Side-chain replacements in a minibinder against a bacterial cupin

A phenylalanine on one of the target's strands is the landmark of this site, flanked by tyrosines and small nonpolar residues. The target is a bacterial cupin domain-containing protein, and the binder is a helical minibinder of 67 residues. All structures and effects given here are a model's predictions, plausible but untested by experiment.

Target sequence: MSVFPEIINNVPLRDYGIPGLEVRVDHTSTGTIYFVHAKEEIAFPEHAHAAQFTAVVSGKCVLTMNGETKTYQQGDTYYIPAGVTHQITLSAGYAEIDYVDDPND

Starting binder: SELMEELAEKLKEFFGDELPEIFDRILEKPGSPAFEEAKERFLLSLYEVFKRYVLEAEEEEEEEEDQ

A model of the two together, with the target as the first chain:
């Protein structure tokens, strides 16, 4: 079973060099949309970028920012303000859709 | 707002059962003005993605038929 609709298979993959991570990326008029699927548990390093709005499609993630750690699961949304440093860890089988407010991201 | 509700309904039609109630949850969650602006841009941009990967395919078929 696909974690995203089949039309999303036509969105180009961006290679992060991380086994088990599939990220599809499209640039829009105001920002960049990401379709993220983690087949394995993946921890990302701390980073920052333009403001991000995320909807969790499947699985769980653990987000640390502003000295707080929160867990989000399927059906949850979260927001990361522009320039705020954050770290996220994705569970095996995790999927989310991200909007980043930078069309060149 | 009425625009975000319309976008959510269109996205549900396009994404079907694979993203079932997530759009309703997005609309129901309140937030700051910055959060609400980002939510709207998320929905608008996701709809742009759908249009690109459906409408562009339809346009390519129509161009092949122009001859």
């Amino acid at each position: 079973m696909s974690v995203f609709p089949e039309i999303i298979n036509n969105v180009p993959l961006r290679d992060y060099g991380i086994p088990g991570l599939e990220v599809r990326v499209d640039h829009t008029s105001t920002g960049t949309i990401y379709f993220v699927h983690a087949k394995e548990e993946i921890a990302f390093p701390e980073h920052a970028h333009a403001a991000q709005f995320t909807a969790v499609v499947s699985g769980k993630c653990v987000l640390t920012m502003n000295g707080e750690t929160k867990t989000y699961q399927q059906g949850d949304t979260y927001y990361i303000p522009a320039g705020v440093t954050h770290q996220i860890t994705l569970s095996a089988g995790y999927a989310e859709i991200d909007y980043v407010d930078d069309p060149n991201d | 707002s009425e625009l975000m509700e319309e976008l959510a309904e269109k996205l549900k039609e396009f994404f079907g059962d694979e993203l079932p109630e997530i759009f309703d949850r997005i609309l129901e969650k309140p937030g700051s003005p910055a959060f609400e602006e980002a939510k709207e841009r998320f929905l608008l941009s996701l709809y742009e993605v759908f249009k690109r990967y459906v409408l562009e395919a339809e346009e390519e078929e129509e161009e092949e038929e122009d001859q």

The binder's third helix runs from that landmark, target Phe53, toward target Ile7. Each mutant is built on and compared with the reference, the best design up to that point. Residues belong to the binder unless marked as the target's.

Phe35Tyr with Arg41Met is predicted to be harmless. Tyr35 stays against target Phe53 and Tyr79 and adds a hydrogen bond to target Thr77, while Lys29 loses its bonds to that threonine. Met41 gives up the salt bridge to target Asp101 but touches target Thr30. Gains and losses may cancel, and the reference stands.

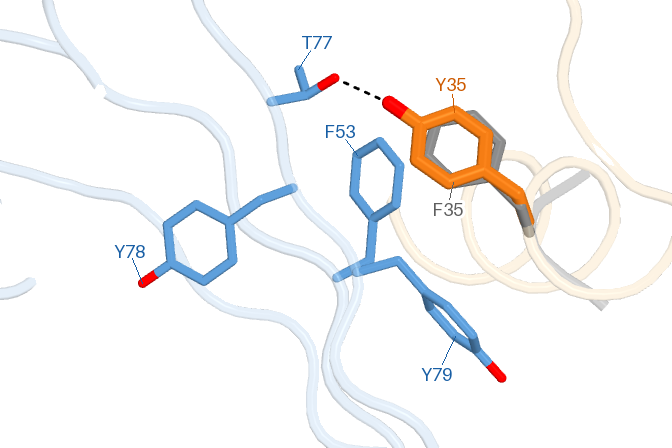
Phe35Tyr near target Phe53, Thr77 and Tyr79, with the old side chain gray, the new one orange and target residues blue. These views use one predicted model apiece and draw its polar contacts as dashes; only those that persist from model to model count as bonds in the text.

Leu19Met with Phe50Tyr ranks about level with the reference and is not kept. The flexible Met19 retains target Val57 and also reaches target Ile97, whereas Tyr50 loses the phenylalanine's contact with target Ile7.

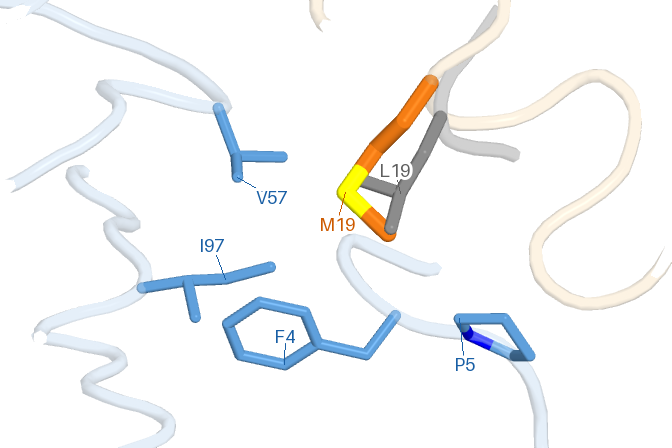
Leu19Met with target Val57 and Ile97.

Ala34Met with Ser45Leu also appears harmless, leaving the reference unchanged. Met34 meets target Tyr79, as the alanine does. Leu45 still lies against target Thr28, Ile33 and Tyr99 and adds Gly31, but cannot make the serine's hydrogen bonds to target Thr28 and Thr30.

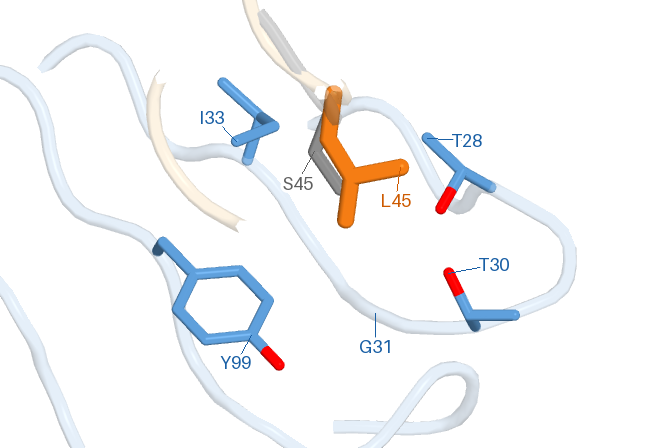
Ser45Leu with target Thr28, Thr30, Ile33 and Tyr99.

Lys39Glu, Phe42Arg and Leu46Phe together are predicted to be very harmful, and the model cannot place this mutant reliably. In the reference, Lys39 touches target Phe53, Phe42 lies among target Phe53, Ala55, Ile97 and Tyr99, and Leu46 meets target Phe35 and Ile97. Burying a charge or crowding this nonpolar center could each be responsible.

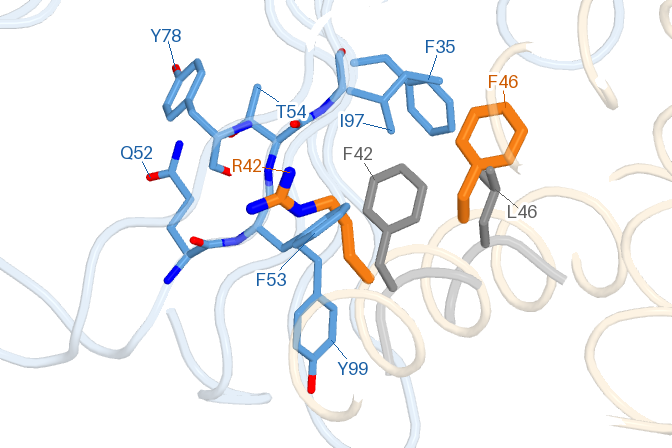
Phe42Arg and Leu46Phe overlaid on the earlier design's pose, with target Phe35, Phe53, Ile97 and Tyr99.

Glu18Arg with Glu28Ala ranks better and becomes the reference. In the loop after the first helix, Glu18 only grazes target Phe4 and Pro5. The longer Arg18 rests against both and donates hydrogen bonds to the backbone of target Ser2 and Phe4. Position 28 makes no lasting contact either way, so the arginine is the likelier contributor, though it is not tested alone.

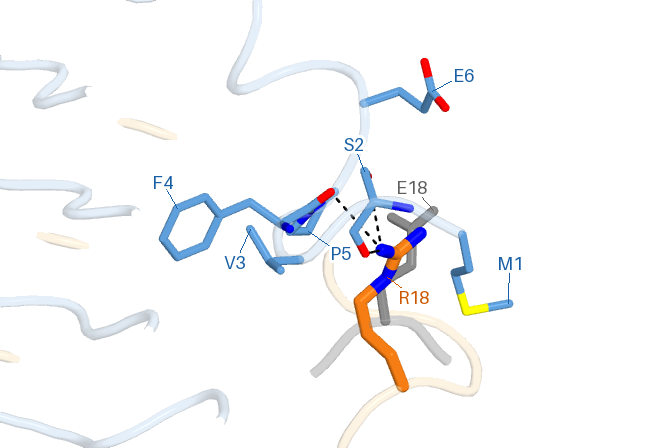
Glu18Arg with target Ser2, Phe4 and Pro5.

Arg41Lys with Val49Thr is predicted to be harmless and is not retained. Lys41 preserves the contact with target Tyr99 and the salt bridge to target Asp101. Thr49, similar in shape to valine, gains a hydrogen bond to target Asp26 but loses touch with target Ile33.

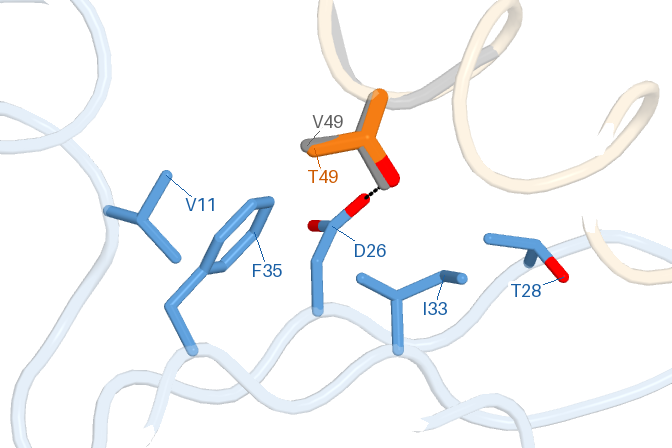
Val49Thr with target Asp26, Ile33 and Phe35.

Ser45Arg with Phe50Tyr ranks worse. Arg45 hydrogen-bonds to target Ser29 and Thr30, where the serine bonds to target Thr28 and Thr30. Phe50, which in this reference nestles against target Pro5, Ile7 and Ile8, loses those contacts as tyrosine. A hydroxyl may be hard to accommodate on so nonpolar a patch.

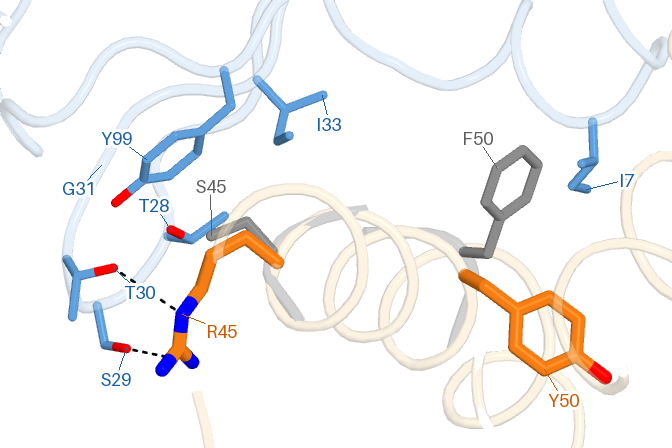
Ser45Arg and Phe50Tyr with target Ile7, Ser29, Thr30 and Tyr99.

Arg41Lys with Arg52Val makes little difference to the ranking, so the reference stays. Lys41 again keeps the arginine's partners. Val52 forfeits a salt bridge to target Asp26 and a hydrogen bond to the backbone of target His27, suggesting that these peripheral interactions contribute little.

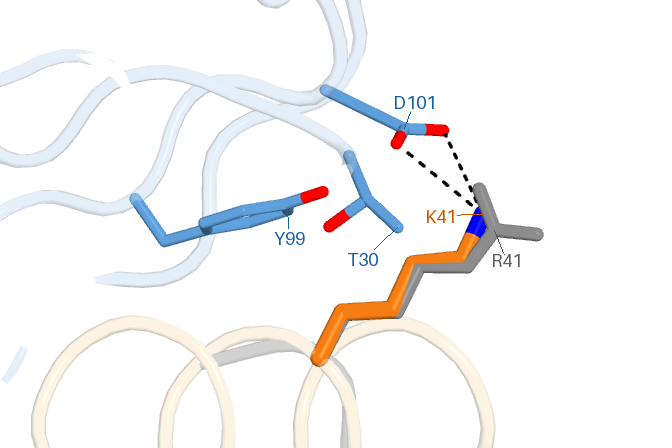
Arg41Lys with target Tyr99 and Asp101.

Ser45Arg with Val49Thr is predicted to be helpful, and both are carried forward. Arg45 extends over target Thr28, Ile33 and Tyr99 and hydrogen-bonds to target Thr30. Thr49 adds a bond to target Asp26, as does Tyr53, while Glu48 lets go of target Thr28 and Ser29. Each replacement has appeared with another partner without a gain, so the benefit may depend on the pairing.

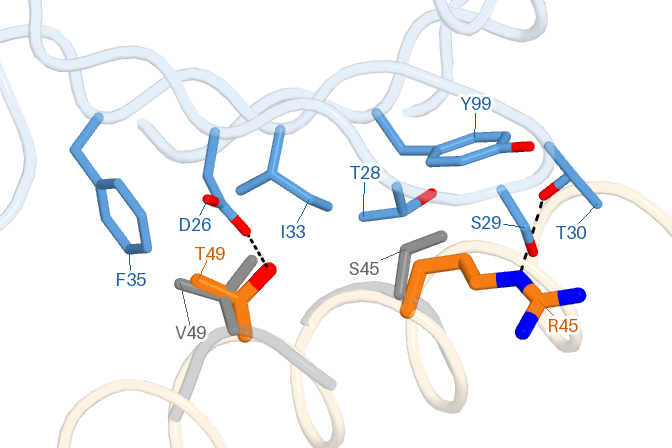
Ser45Arg and Val49Thr with target Asp26, Thr28, Thr30 and Tyr99.

Arg18Glu, Arg45His and Phe50Tyr together rank far worse. His45 keeps the arginine's neighbors and hydrogen-bonds to target Thr28 and Thr30. However, Glu18 releases the target's N-terminal segment, and Tyr50 leaves target Pro5, Ile7, Ile8 and Phe35. These losses in the same region seem the likelier cause.

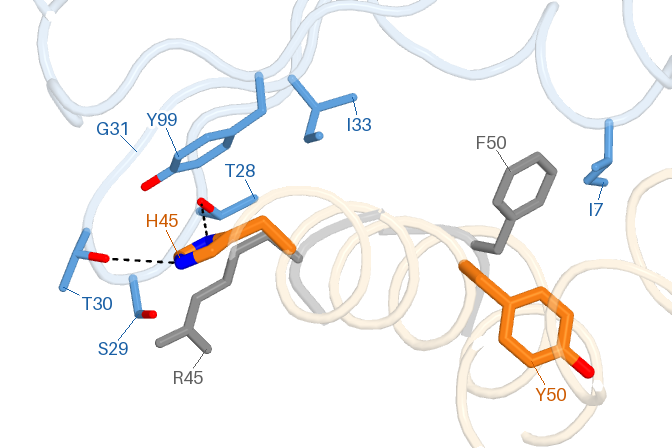
Arg45His and Phe50Tyr with target Ile7, Thr28 and Thr30.

Arg41Lys with Phe50Tyr is predicted to be strongly harmful. Lys41 maintains the salt bridge to target Asp101, while Tyr50 again disengages from the nonpolar patch. Since the lysine is tolerated in earlier mutants, the tyrosine is probably at fault. Its apparent harmlessness in the starting design may reflect how little of the patch Phe50 reaches there.

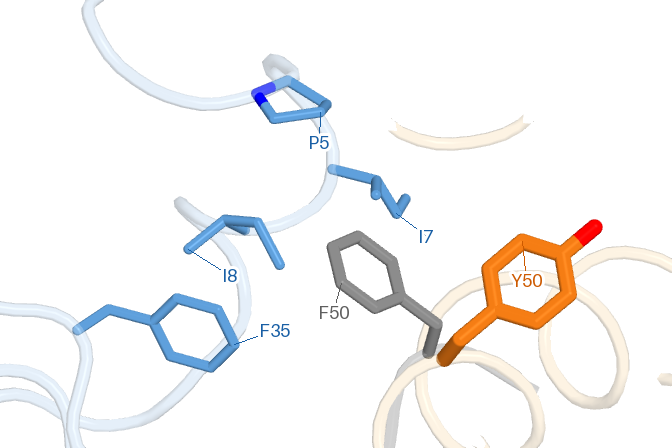
Phe50Tyr with target Pro5, Ile7, Ile8 and Phe35.

Leu19Tyr with Ile26Val ranks essentially the same and is set aside. Tyr19 meets target Val57 and Gln74 as the leucine does, and the smaller Val26 still reaches target Phe53. Nearby, Arg18 slips off target Phe4 and Pro5.

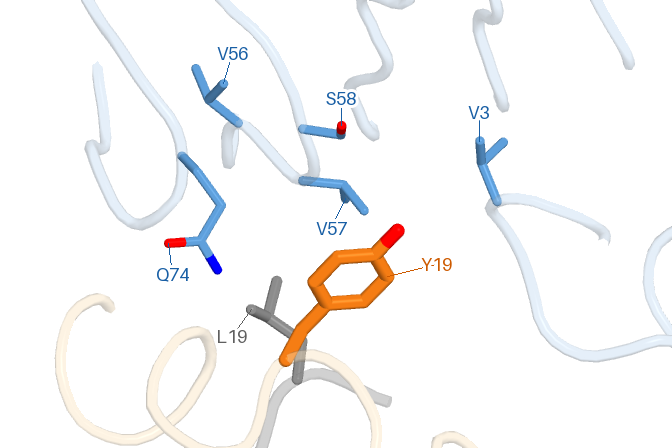
Leu19Tyr with target Val3, Val57 and Gln74.

Phe42Tyr with Phe50Val is predicted to be harmful. Tyr42 gains a hydrogen bond to the backbone of target Ile97 but loses target Ala55. Val50, apparently too short to span the patch the phenylalanine covers, only brushes target Ile8. Either change could account for the decline.

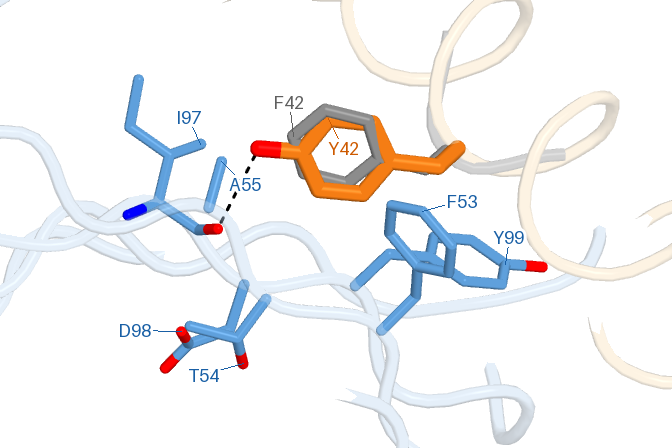
Phe42Tyr with target Phe53, Ala55, Ile97 and Tyr99.

Leu19Tyr, Arg41Lys and Val54Leu together rank better and form the new reference. Tyr19 keeps target Val57 and now trades target Gln74 for Val3, touching it and hydrogen-bonding to its backbone. Leu54 settles against target Ile7, which the valine hardly reaches, and Lys41 preserves the existing contacts. A fuller hold on the target's N-terminal segment may explain the gain, although no replacement is isolated.

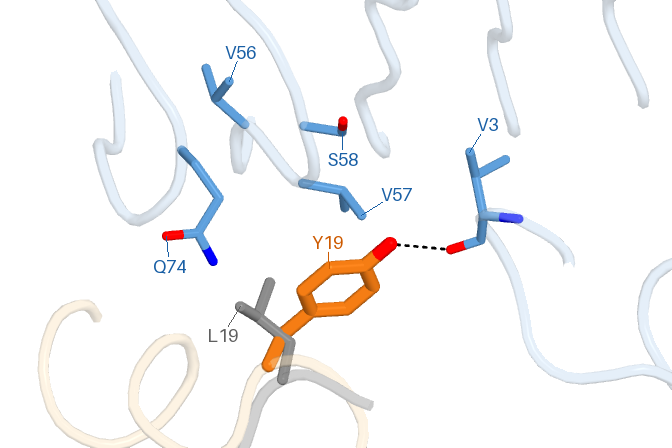
Leu19Tyr with target Val3, Val57 and Gln74.

Glu21Met, Arg25Tyr and Phe42Tyr are jointly predicted to be very harmful. Position 21 stays clear of the target. Tyr25, in the second helix, loses the arginine's salt bridge to target Asp76 and its hydrogen bonds to the backbone of target Gln74 and Gly75. Tyr42 again loses target Ala55, this time with no hydrogen bond in return. Both tyrosines are plausible causes.

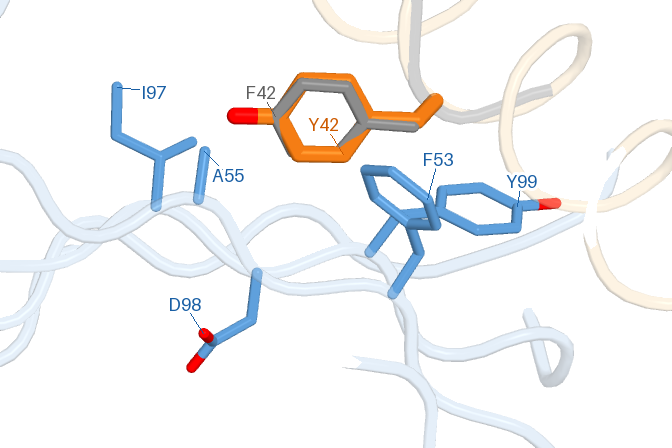
Phe42Tyr with target Phe53, Ala55 and Ile97.

Leu44Met with Phe50Tyr ranks much worse. Neither side chain at 44 engages the target. Tyr50 remains on target Pro5, Ile7 and Ile8 but loses target Phe35, while Arg18 loses target Phe4 and Pro5 and Tyr19 loses its bond to target Val3. The hydroxyl may unsettle the fit around the target's N-terminus even when the ring stays on the patch.

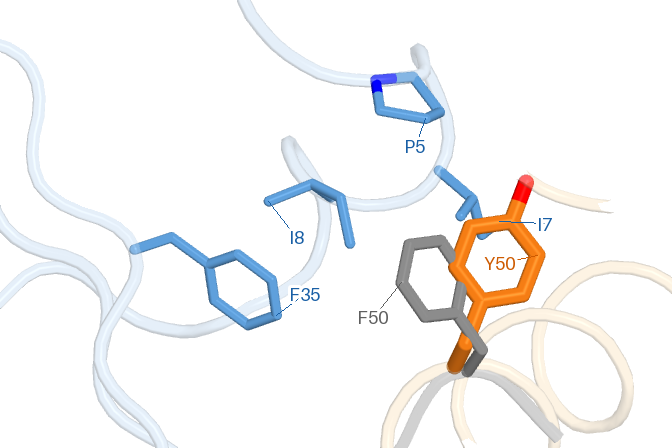
Phe50Tyr with target Pro5, Ile7, Ile8 and Phe35.

Lys39Glu, Leu46Lys and Phe50Tyr in combination are predicted to be severely harmful, and no dependable arrangement of the complex emerges. Lys46 would put a charge where leucine meets target Ile33, Phe35 and Ile97. That is probably costly, but its effect cannot be separated from Tyr50 or from the charge reversal beside target Phe53.

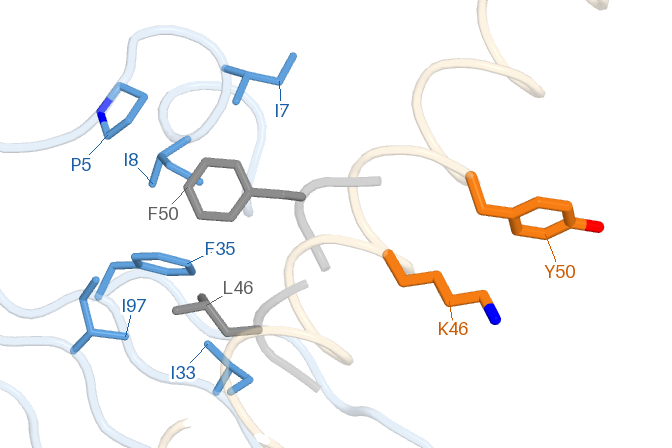
Leu46Lys and Phe50Tyr overlaid on the earlier design's pose, with target Ile7, Ile33, Phe35 and Ile97.

Phe15Gln, Tyr19His and Ala34Thr together rank worse. In the first helix, Gln15 keeps target Pro5 but loses target Ile97. His19 abandons target Val3 and Val57 for a hydrogen bond to target Gln74. Thr34 meets target Tyr79 more fully than alanine, which seems too little to offset the lost nonpolar contact.

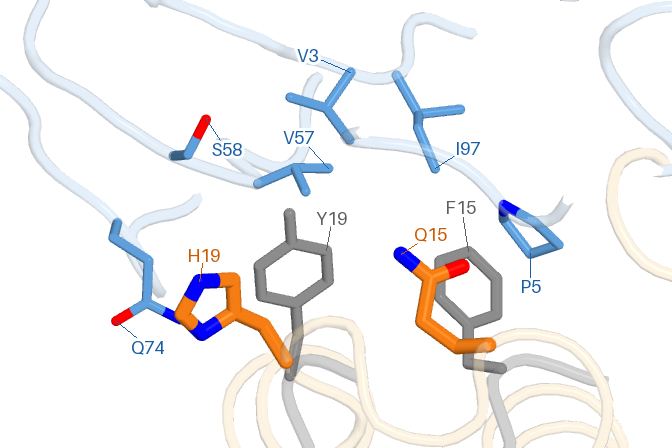
Tyr19His and Phe15Gln with target Val3, Pro5, Val57, Gln74 and Ile97.

Lys39Gln, Arg45Phe and Leu54Lys are predicted to be highly harmful as a set. Gln39 still touches target Phe53, and Lys54 still touches target Ile7, though it brings a charge to a nonpolar neighbor. Phe45 covers the arginine's surface without its hydrogen bond to target Thr30, and Tyr19 loses target Val3. These modest changes do not clearly explain so large a drop.

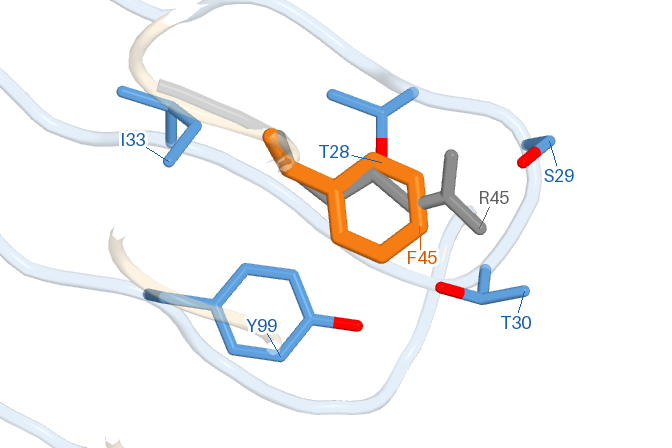
Arg45Phe with target Thr28, Thr30, Ile33 and Tyr99.

The best design overall carries Glu18Arg, Leu19Tyr, Glu28Ala, Arg41Lys, Ser45Arg, Val49Thr and Val54Leu. It ranks far better than the starting binder, and its interface is predicted with confidence.

Final binder: SELMEELAEKLKEFFGDRYPEIFDRILAKPGSPAFEEAKEKFLLRLYETFKRYLLEAEEEEEEEEDQ

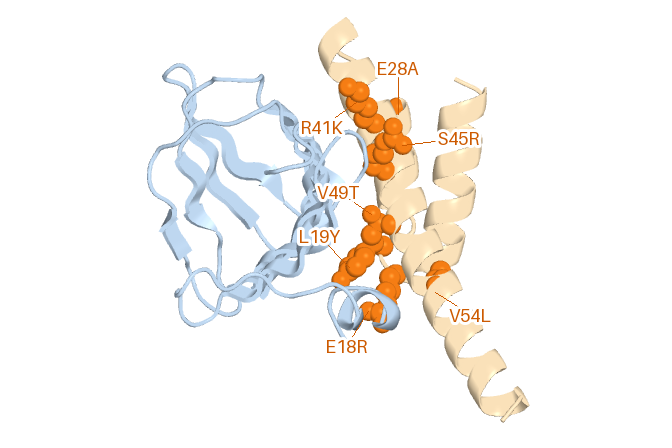
The whole final complex, with the target pale blue, the binder pale orange and side chains that differ from the start as orange spheres.

The predictions favor a nonpolar core along the third helix: Phe42 among target Phe53, Ala55, Ile97 and Tyr99, Leu46 against target Ile33, Phe35 and Ile97, and Phe50 with Leu54 around target Ile7. Phe15 extends this surface to target Pro5. Around the core, they favor hydrogen-bond donors, with Arg18 and Tyr19 reaching the target's N-terminal backbone, Arg25 at target Gln74 to Asp76, Arg45 at target Thr30, and Thr49 and Tyr53 at target Asp26. Position 41 accepts either lysine or arginine opposite target Asp101, and Arg52 appears dispensable.

Because the replacements come in groups, the cautions are inferences. The best supported is to avoid tyrosine at 50 once phenylalanine fills its patch. The predictions also weigh against a small side chain there, a hydroxyl at 42, charges at 42, 46 or 54, and replacements that release the target's N-terminal segment.